# Designing a minibinder for a CsoR family regulator

The target is a CsoR family copper-sensing transcriptional repressor from Entomoplasmatales.

Target sequence: MKSTVRSEETKKTYQQHLNRIRGQIDGVINQITSDQYCVDIINQISAIRGSLLSVSKKLVNEHIQGCVINDQSDKQDTLKEISDLIDRISK

Starting binder: SRRRRRRRRRAERALRRFSRLYDELPDARRRGDAAAADRARRATQEFFDDIDVDDLADMFRLAA

This is the structural model for those sequences.
């Protein structure tokens, strides 16, 4: 199983971001249970999607910078992997 | 079409910007320039924060 080692500071940054997203999801749950207008709920869901995309972009940036620093010999394989990943999340 | 050509031009500009950032970080580290390395790291973060995901996908397709 592949893994990425991160500093405790970096982990905390991701945790804080994801905790905000969790709060946004809790907000959608409350909107549903409060019978709020569906368009407002859909707009909030769109905001959550944007927040998750931001986390994904941070992870891609982190991976690329790690590859650059480590001078990986399989650079083209890494770029292809990232290209496929970005295609998947841009759908 | 004009829309497709504009999209390609954006991806090509993004690729040039990304390529410079991709090269500068290791170069700065090799010369021991911590301030330049930090500036390159921050510029790379800003690049990813600002770019639309569709342009990012187009850029990596050009790079691959």
């Amino acid at each position: 199983m592949k893994s990425t080692v991160r500093s405790e500071e970096t982990k905390k940054t991701y945790q804080q971001h994801l905790n905000r997203i969790r709060g946004q999801i809790d907000g959608v749950i409350n909107q549903i249970t409060s019978d709020q207008y569906c368009v407002d709920i859909i707009n909030q869901i769109s905001a959550i999607r944007g927040s998750l995309l931001s986390v994904s972009k941070k992870l891609v940036n982190e991976h690329i910078q790690g590859c650059v620093i480590n001078d990986q010999s399989d650079k083209q394989d890494t770029l292809k992997e990232i290209s496929d990943l970005i295609d998947r999340i841009s759908k | 079409s004009r829309r497709r050509r504009r999209r390609r031009r954006r991806a090509e500009r993004a690729l040039r910007r990304f390529s410079r950032l991709y090269d500068e970080l290791p170069d700065a580290r090799r010369r021991g320039d911590a301030a330049a390395a930090d500036r390159a790291r921050r510029a790379t973060q800003e690049f990813f924060d600002d770019i639309d995901v569709d342009d990012l996908a187009d850029m990596f397709r050009l790079a691959a």

All structures and binding outcomes here are computed predictions, with no experimental measurements behind them.

## Binder helices 2 and 3

Round 1 introduces T44K+F60K+R61W, and the binder's predicted affinity falls. Helix 2 gains a positive charge, while helix 3 trades an aromatic ring for a charge and a charge for a ring. Neither design can be placed reliably on the target, so contacts offer no explanation. The starting binder remains the running best.

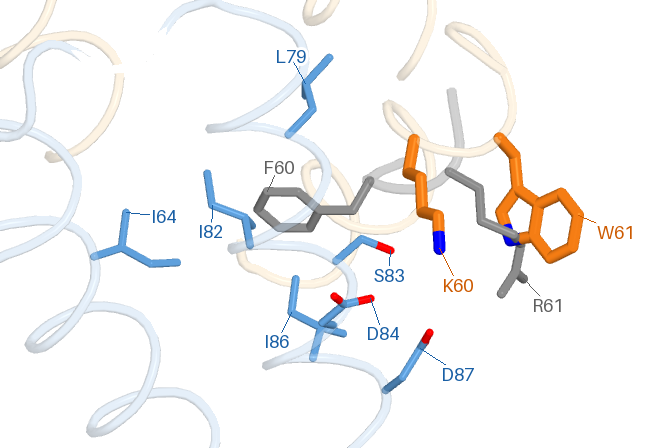
F60K and R61W near target I82, S83, I86 and D87, with old side chains gray, new ones orange and target residues blue. Dashes in these pictures mark polar contacts in a single prediction; only those that persist from model to model count as bonds in the text.

With Q45D+F60L+A64V in place in round 2, the target is predicted to be engaged better than by the running best. A credible binding arrangement emerges, with binder D45 hydrogen-bonding to target N61 and Q65. Binder L60 rests against target I82, S83 and I86, and the terminal V64 against target L79 and K80. Carboxylate suits amides and aliphatic groups suit a largely nonpolar surface, but the credit cannot be divided. All three substitutions carry forward.

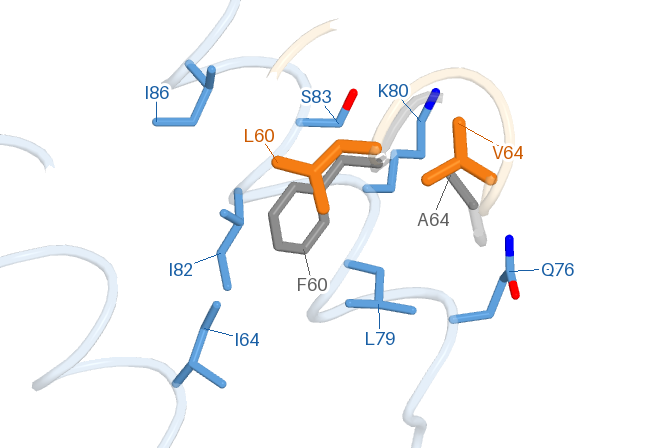
F60L and A64V beside target L79, K80, I82, S83 and I86.

With R29K+T44G+V53T in round 3, the binder's modelled hold loosens. Binder K29 still meets target I69, but G44 only grazes target Q65, where threonine had packed. On helix 3, T53 keeps target S90 while losing target L53 and K57. Lost nonpolar surface and glycine's flexibility may outweigh contacts gained elsewhere, and the set is dropped.

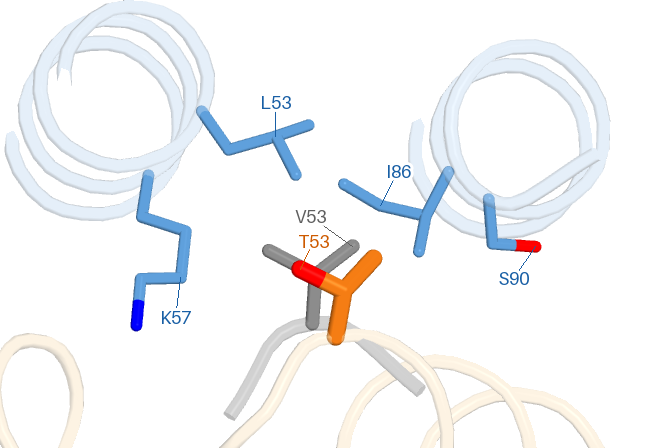
V53T near target L53, K57 and S90.

Round 4 introduces T44L alone, and predicted affinity rises. Like threonine, leucine lies against target Q65, but binder L25 now also reaches target I69, and binder F48 reaches target V60. A side chain that is both nonpolar and comfortable in a helix may seat the binder better. T44L is kept.

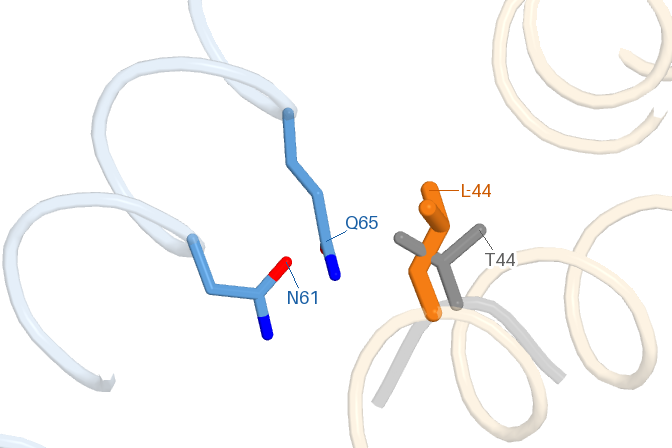
T44L beside target N61 and Q65.

## The aromatic face of binder helix 1

With F18Y+Y22W+A57W in round 5, predicted engagement is far worse than for the running best. Binder F18 touched target I64 and L79, whereas Y18 retains only I64. Binder W22 adds target L79 and W57 settles against target V60 and I86, but binder V53, L56 and L60 each lose a contact. Extra bulk or a poorly accommodated hydroxyl could be responsible. None is kept.

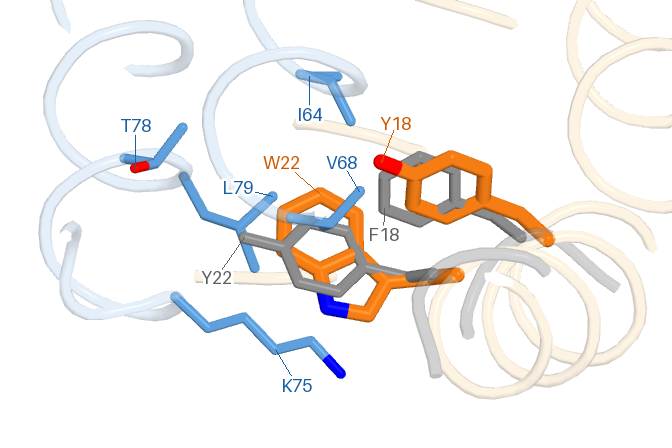
F18Y and Y22W among target I64, V68, K75 and L79.

With F18V alone in round 6, the computed hold loosens sharply, and the binder no longer has a dependable placement. Valine is hydrophobic too, but probably too short to span target I64 and L79 as the ring does. Binder F18 stays.

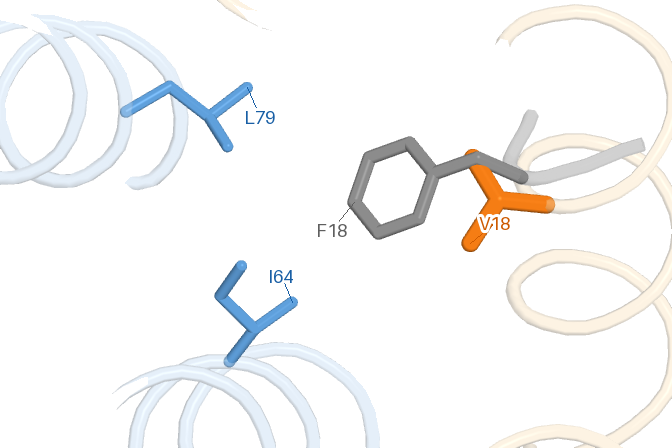
F18V beside target I64 and L79.

## Polar contacts and the surface around target I69

Round 7 introduces R29A+D45E+R61Q, and predicted affinity falls steeply. Binder A29 loses target I69, and E45, one methylene longer than aspartate, loses the hydrogen bonds to target N61 and Q65. Binder Q61 offers target D87 a hydrogen bond in place of a salt bridge. Any of these losses could matter, and the set is discarded. Notice that conserving a charge need not conserve its contacts.

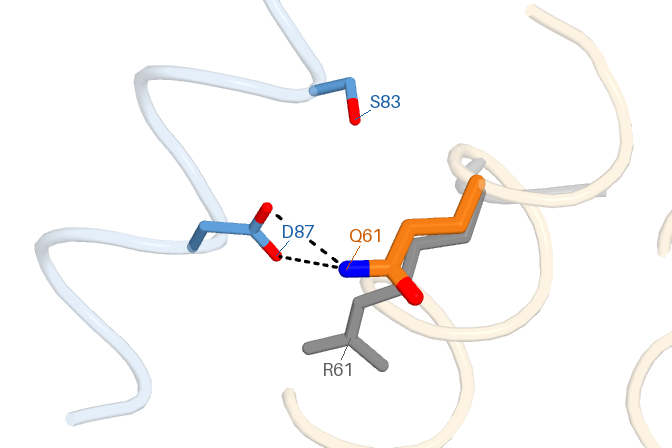
R61Q near target S83 and D87.

With Y22W+L25Y+R29K in round 8, the modelled binder engages the target less well than the running best does. Binder W22 again reaches target L79, but Y25 gives up target Q65 and K29 leaves target I69. The salt bridge from binder D49 to target K58 also disappears. The larger rings may shift the binder's seating, and the running best stands.

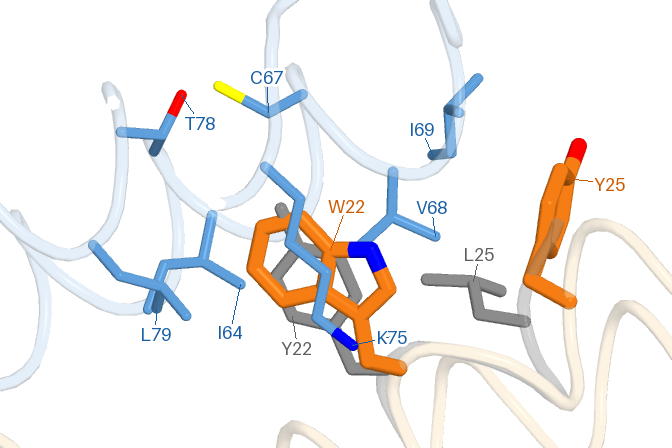
Y22W and L25Y near target V68, I69, K75 and L79.

With R29N+A34R+A37L in round 9, the predicted hold tightens. Binder N29 preserves arginine's packing against target I69 and adds a hydrogen bond to that residue's backbone. On helix 2, L37 reaches the same isoleucine, which alanine did not, while position 34 still has no lasting partner. Better coverage of target I69 plausibly helps, and all three substitutions are retained.

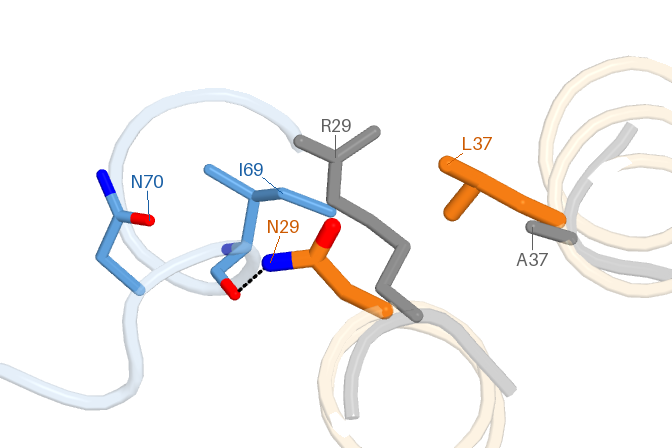
R29N and A37L beside target I69 and N70.

Round 10 introduces D23N+N29H+D38E, and computed affinity falls. Neutralizing binder D23 removes its salt bridge to target K75. Binder H29 still touches target I69 but lacks the backbone hydrogen bond, and position 38 has no stable contact before or after. Either lost polar interaction might contribute, and the set is dropped.

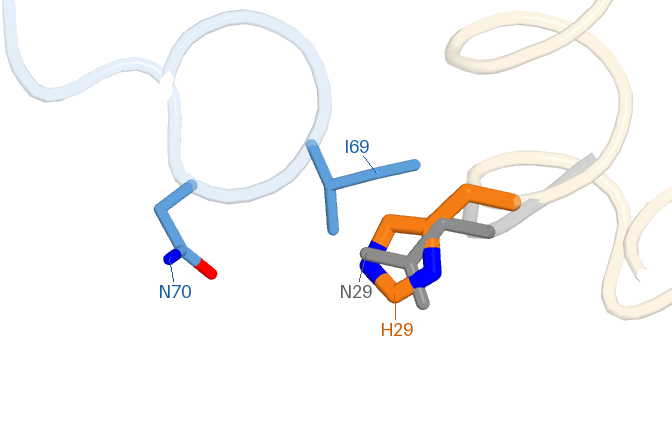
N29H beside target I69 and N70.

## The hydrophobic face of binder helix 3

With N29K+L56F+L60F in round 11, predicted engagement is worse than for the running best. Binder K29 keeps its interactions with target I69 and adds a salt bridge to target D71. Binder F56 trades target I86 for K57 and V60, while binder F60 spreads onto target V60, I64 and L79. Yet binder Y22, L25 and L44 all lose contacts, suggesting that the rings gain ground at the other helices' expense. Nothing carries forward.

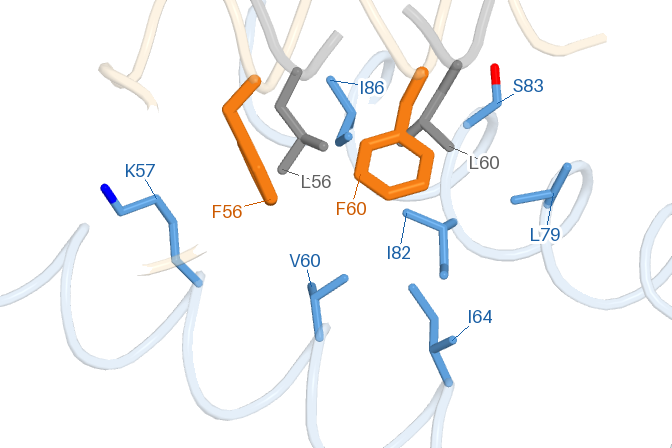
L56F and L60F among target K57, V60, I64, L79 and I86.

With S19N+P26S+V53F in round 12, the modelled hold tightens. Binder F53 keeps target L53 and K57 and exchanges target S90 for I86 and I89, natural partners for a nonpolar ring. Binder N19 gains a hydrogen bond to target K75, which loses its salt bridge with binder D23. Binder S26 brushes target V68, whereas proline met target D71. The ring is an appealing explanation, but it is not tested alone. All three join the running best.

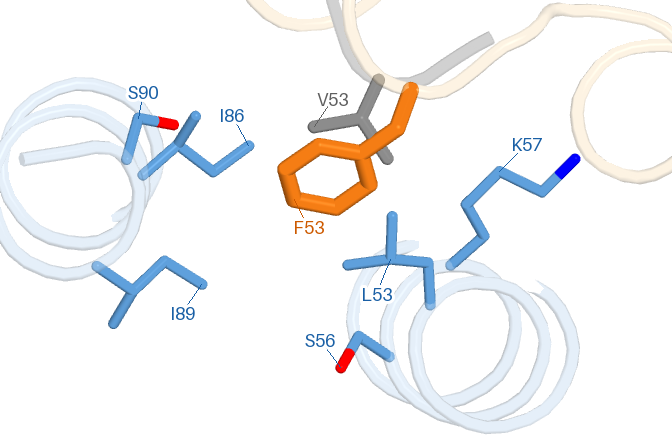
V53F among target L53, K57, I86 and I89.

## The surfaces around target N61 and I86

Round 13 introduces D23N+D45Q+A63L, and predicted affinity drops sharply. Binder Q45 only skims target N61 and Q65, losing aspartate's hydrogen bonds. Binder N23 loses a faint contact with target K75, while L63 meets target L79 more fully than alanine did. The lost hydrogen bonds are the likeliest cause, echoing round 7, and the set is rejected.

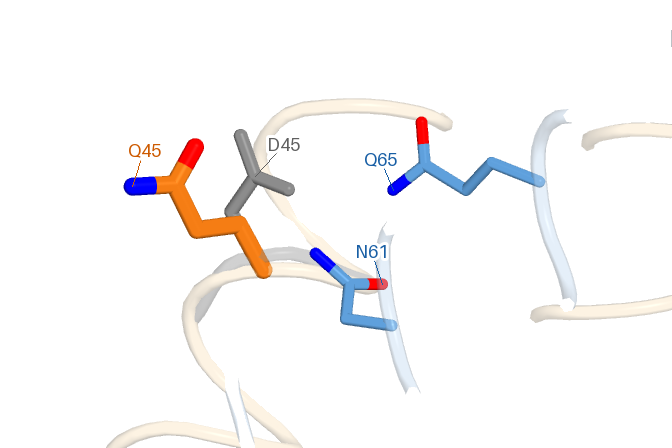
D45Q beside target N61 and Q65.

With F53R+L56G+A63I in round 14, the target is expected to be engaged far less well than by the running best. Binder R53 gives up the ring's hydrophobic packing, and G56 has no side chain to lay against target I86. Binder I63 gains target L79 and K80, although binder V64 loses that leucine. Stripping nonpolar surface from helix 3 probably dominates, and none is kept.

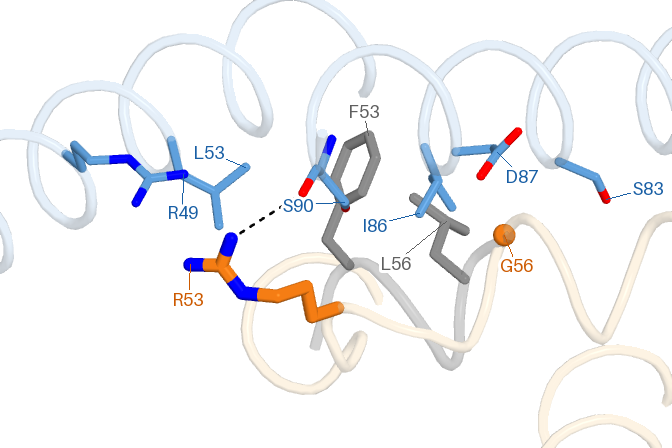
F53R and L56G near target L53, I86 and S90, with the old binder superimposed on the new pose.

With L44N+D45T+F48E in round 15, the predicted hold loosens greatly. Binder F48 lay against target V60, N61 and I64, but glutamate leaves both hydrophobic residues and sits by target K57, K58 and N61. Binder T45 loses the hydrogen bonds to target N61 and Q65. New polar contacts, including one from binder N44 to target N61, apparently cannot compensate. The running best stands.

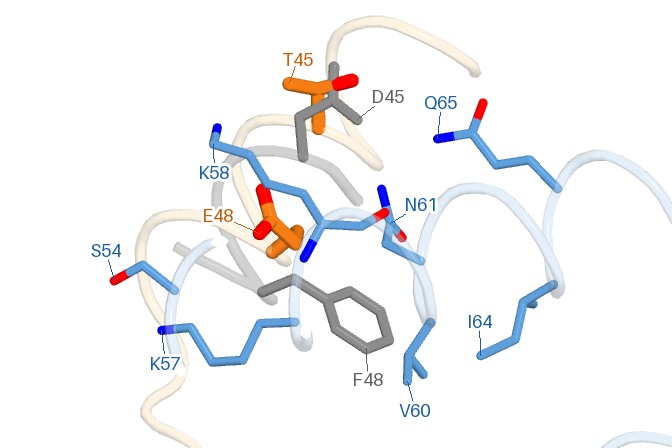
D45T and F48E near target K58, V60, N61, I64 and Q65.

## The polar edge of binder helix 1

Round 16 introduces N29F, and predicted affinity holds roughly steady. The ring still touches target I69 but cannot make asparagine's hydrogen bond, which by now goes to the backbone of target V68. That bond may be worth little, or nonpolar packing may replace it. Binder N29 stays.

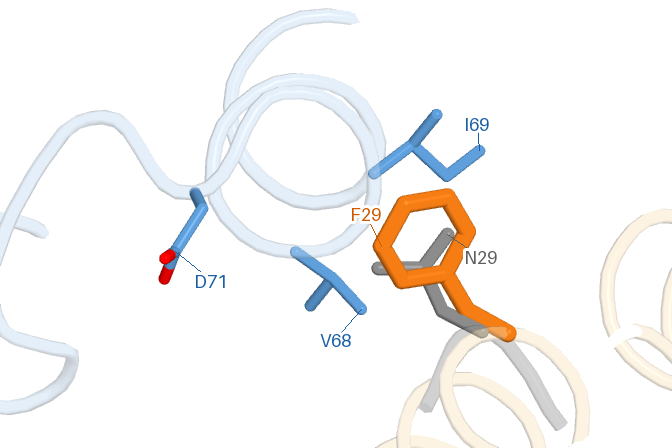
N29F near target V68, I69 and D71.

With D23N alone in round 17, modelled engagement is about as good as for the running best, which is retained. Both side chains merely graze target K75, so the charge seems dispensable here. This points to D45Q or A63L as the source of round 13's decline. It does not settle round 10, when binder D23 still had a salt bridge to lose.

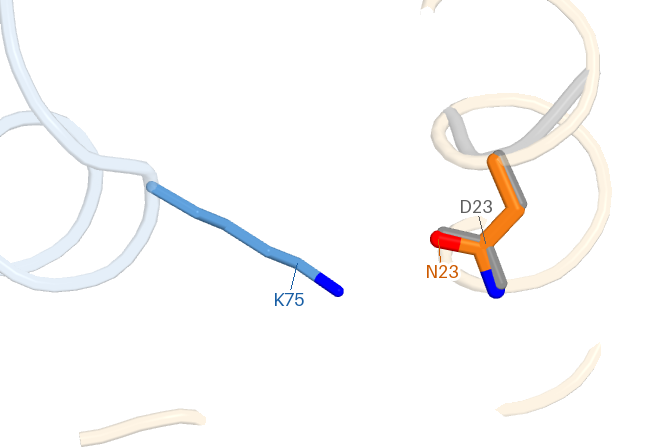
D23N beside target K75.

## The whole interface

The best design overall comes from round 12. It carries S19N+P26S+R29N+A34R+A37L+T44L+Q45D+V53F+F60L+A64V, has a confidently modelled interface, and is predicted to bind far better than the starting binder.

Final binder: SRRRRRRRRRAERALRRFNRLYDELSDANRRGDRAALDRARRALDEFFDDIDFDDLADMLRLAV

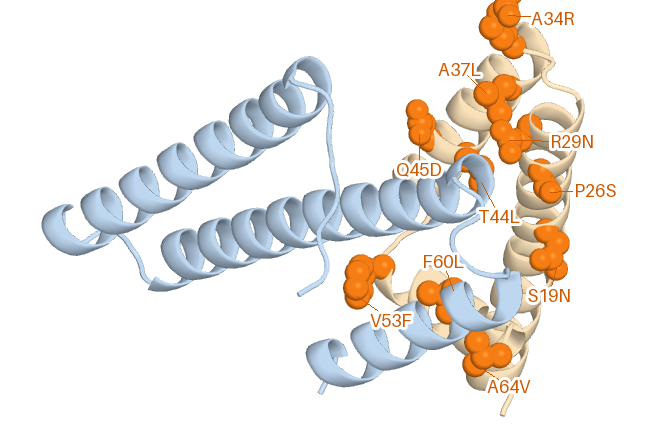
The final complex, with the target pale blue, the binder pale orange and side chains that differ from the start as orange spheres.

The predictions favor a binder that covers the target's hydrophobic surface with three phenylalanines: F18 against target I64 and L79, F48 against target V60 and I64, and F53 against target L53, I86 and I89. Aliphatic binder residues L44, L56, L60 and V64 complete the packing. Among these, only F18 and L44 have support from single substitutions.

For polar contacts, the predictions favor aspartate at binder position 45, facing target N61 and Q65, since glutamate, glutamine and threonine all miss its hydrogen bonds. The best design also pairs binder N19, D49 and R61 with target K75, K58 and D87, respectively. Binder positions 23 and 29 show some tolerance.

The changes to avoid, by these predictions, are shrinking binder F18, charging positions 48 or 53, and putting glycine at helical contact positions. Larger aromatics at binder positions 22, 25, 56, 57 and 60 also appear only in less favored combinations, where a gain in local contact tends to come with losses elsewhere.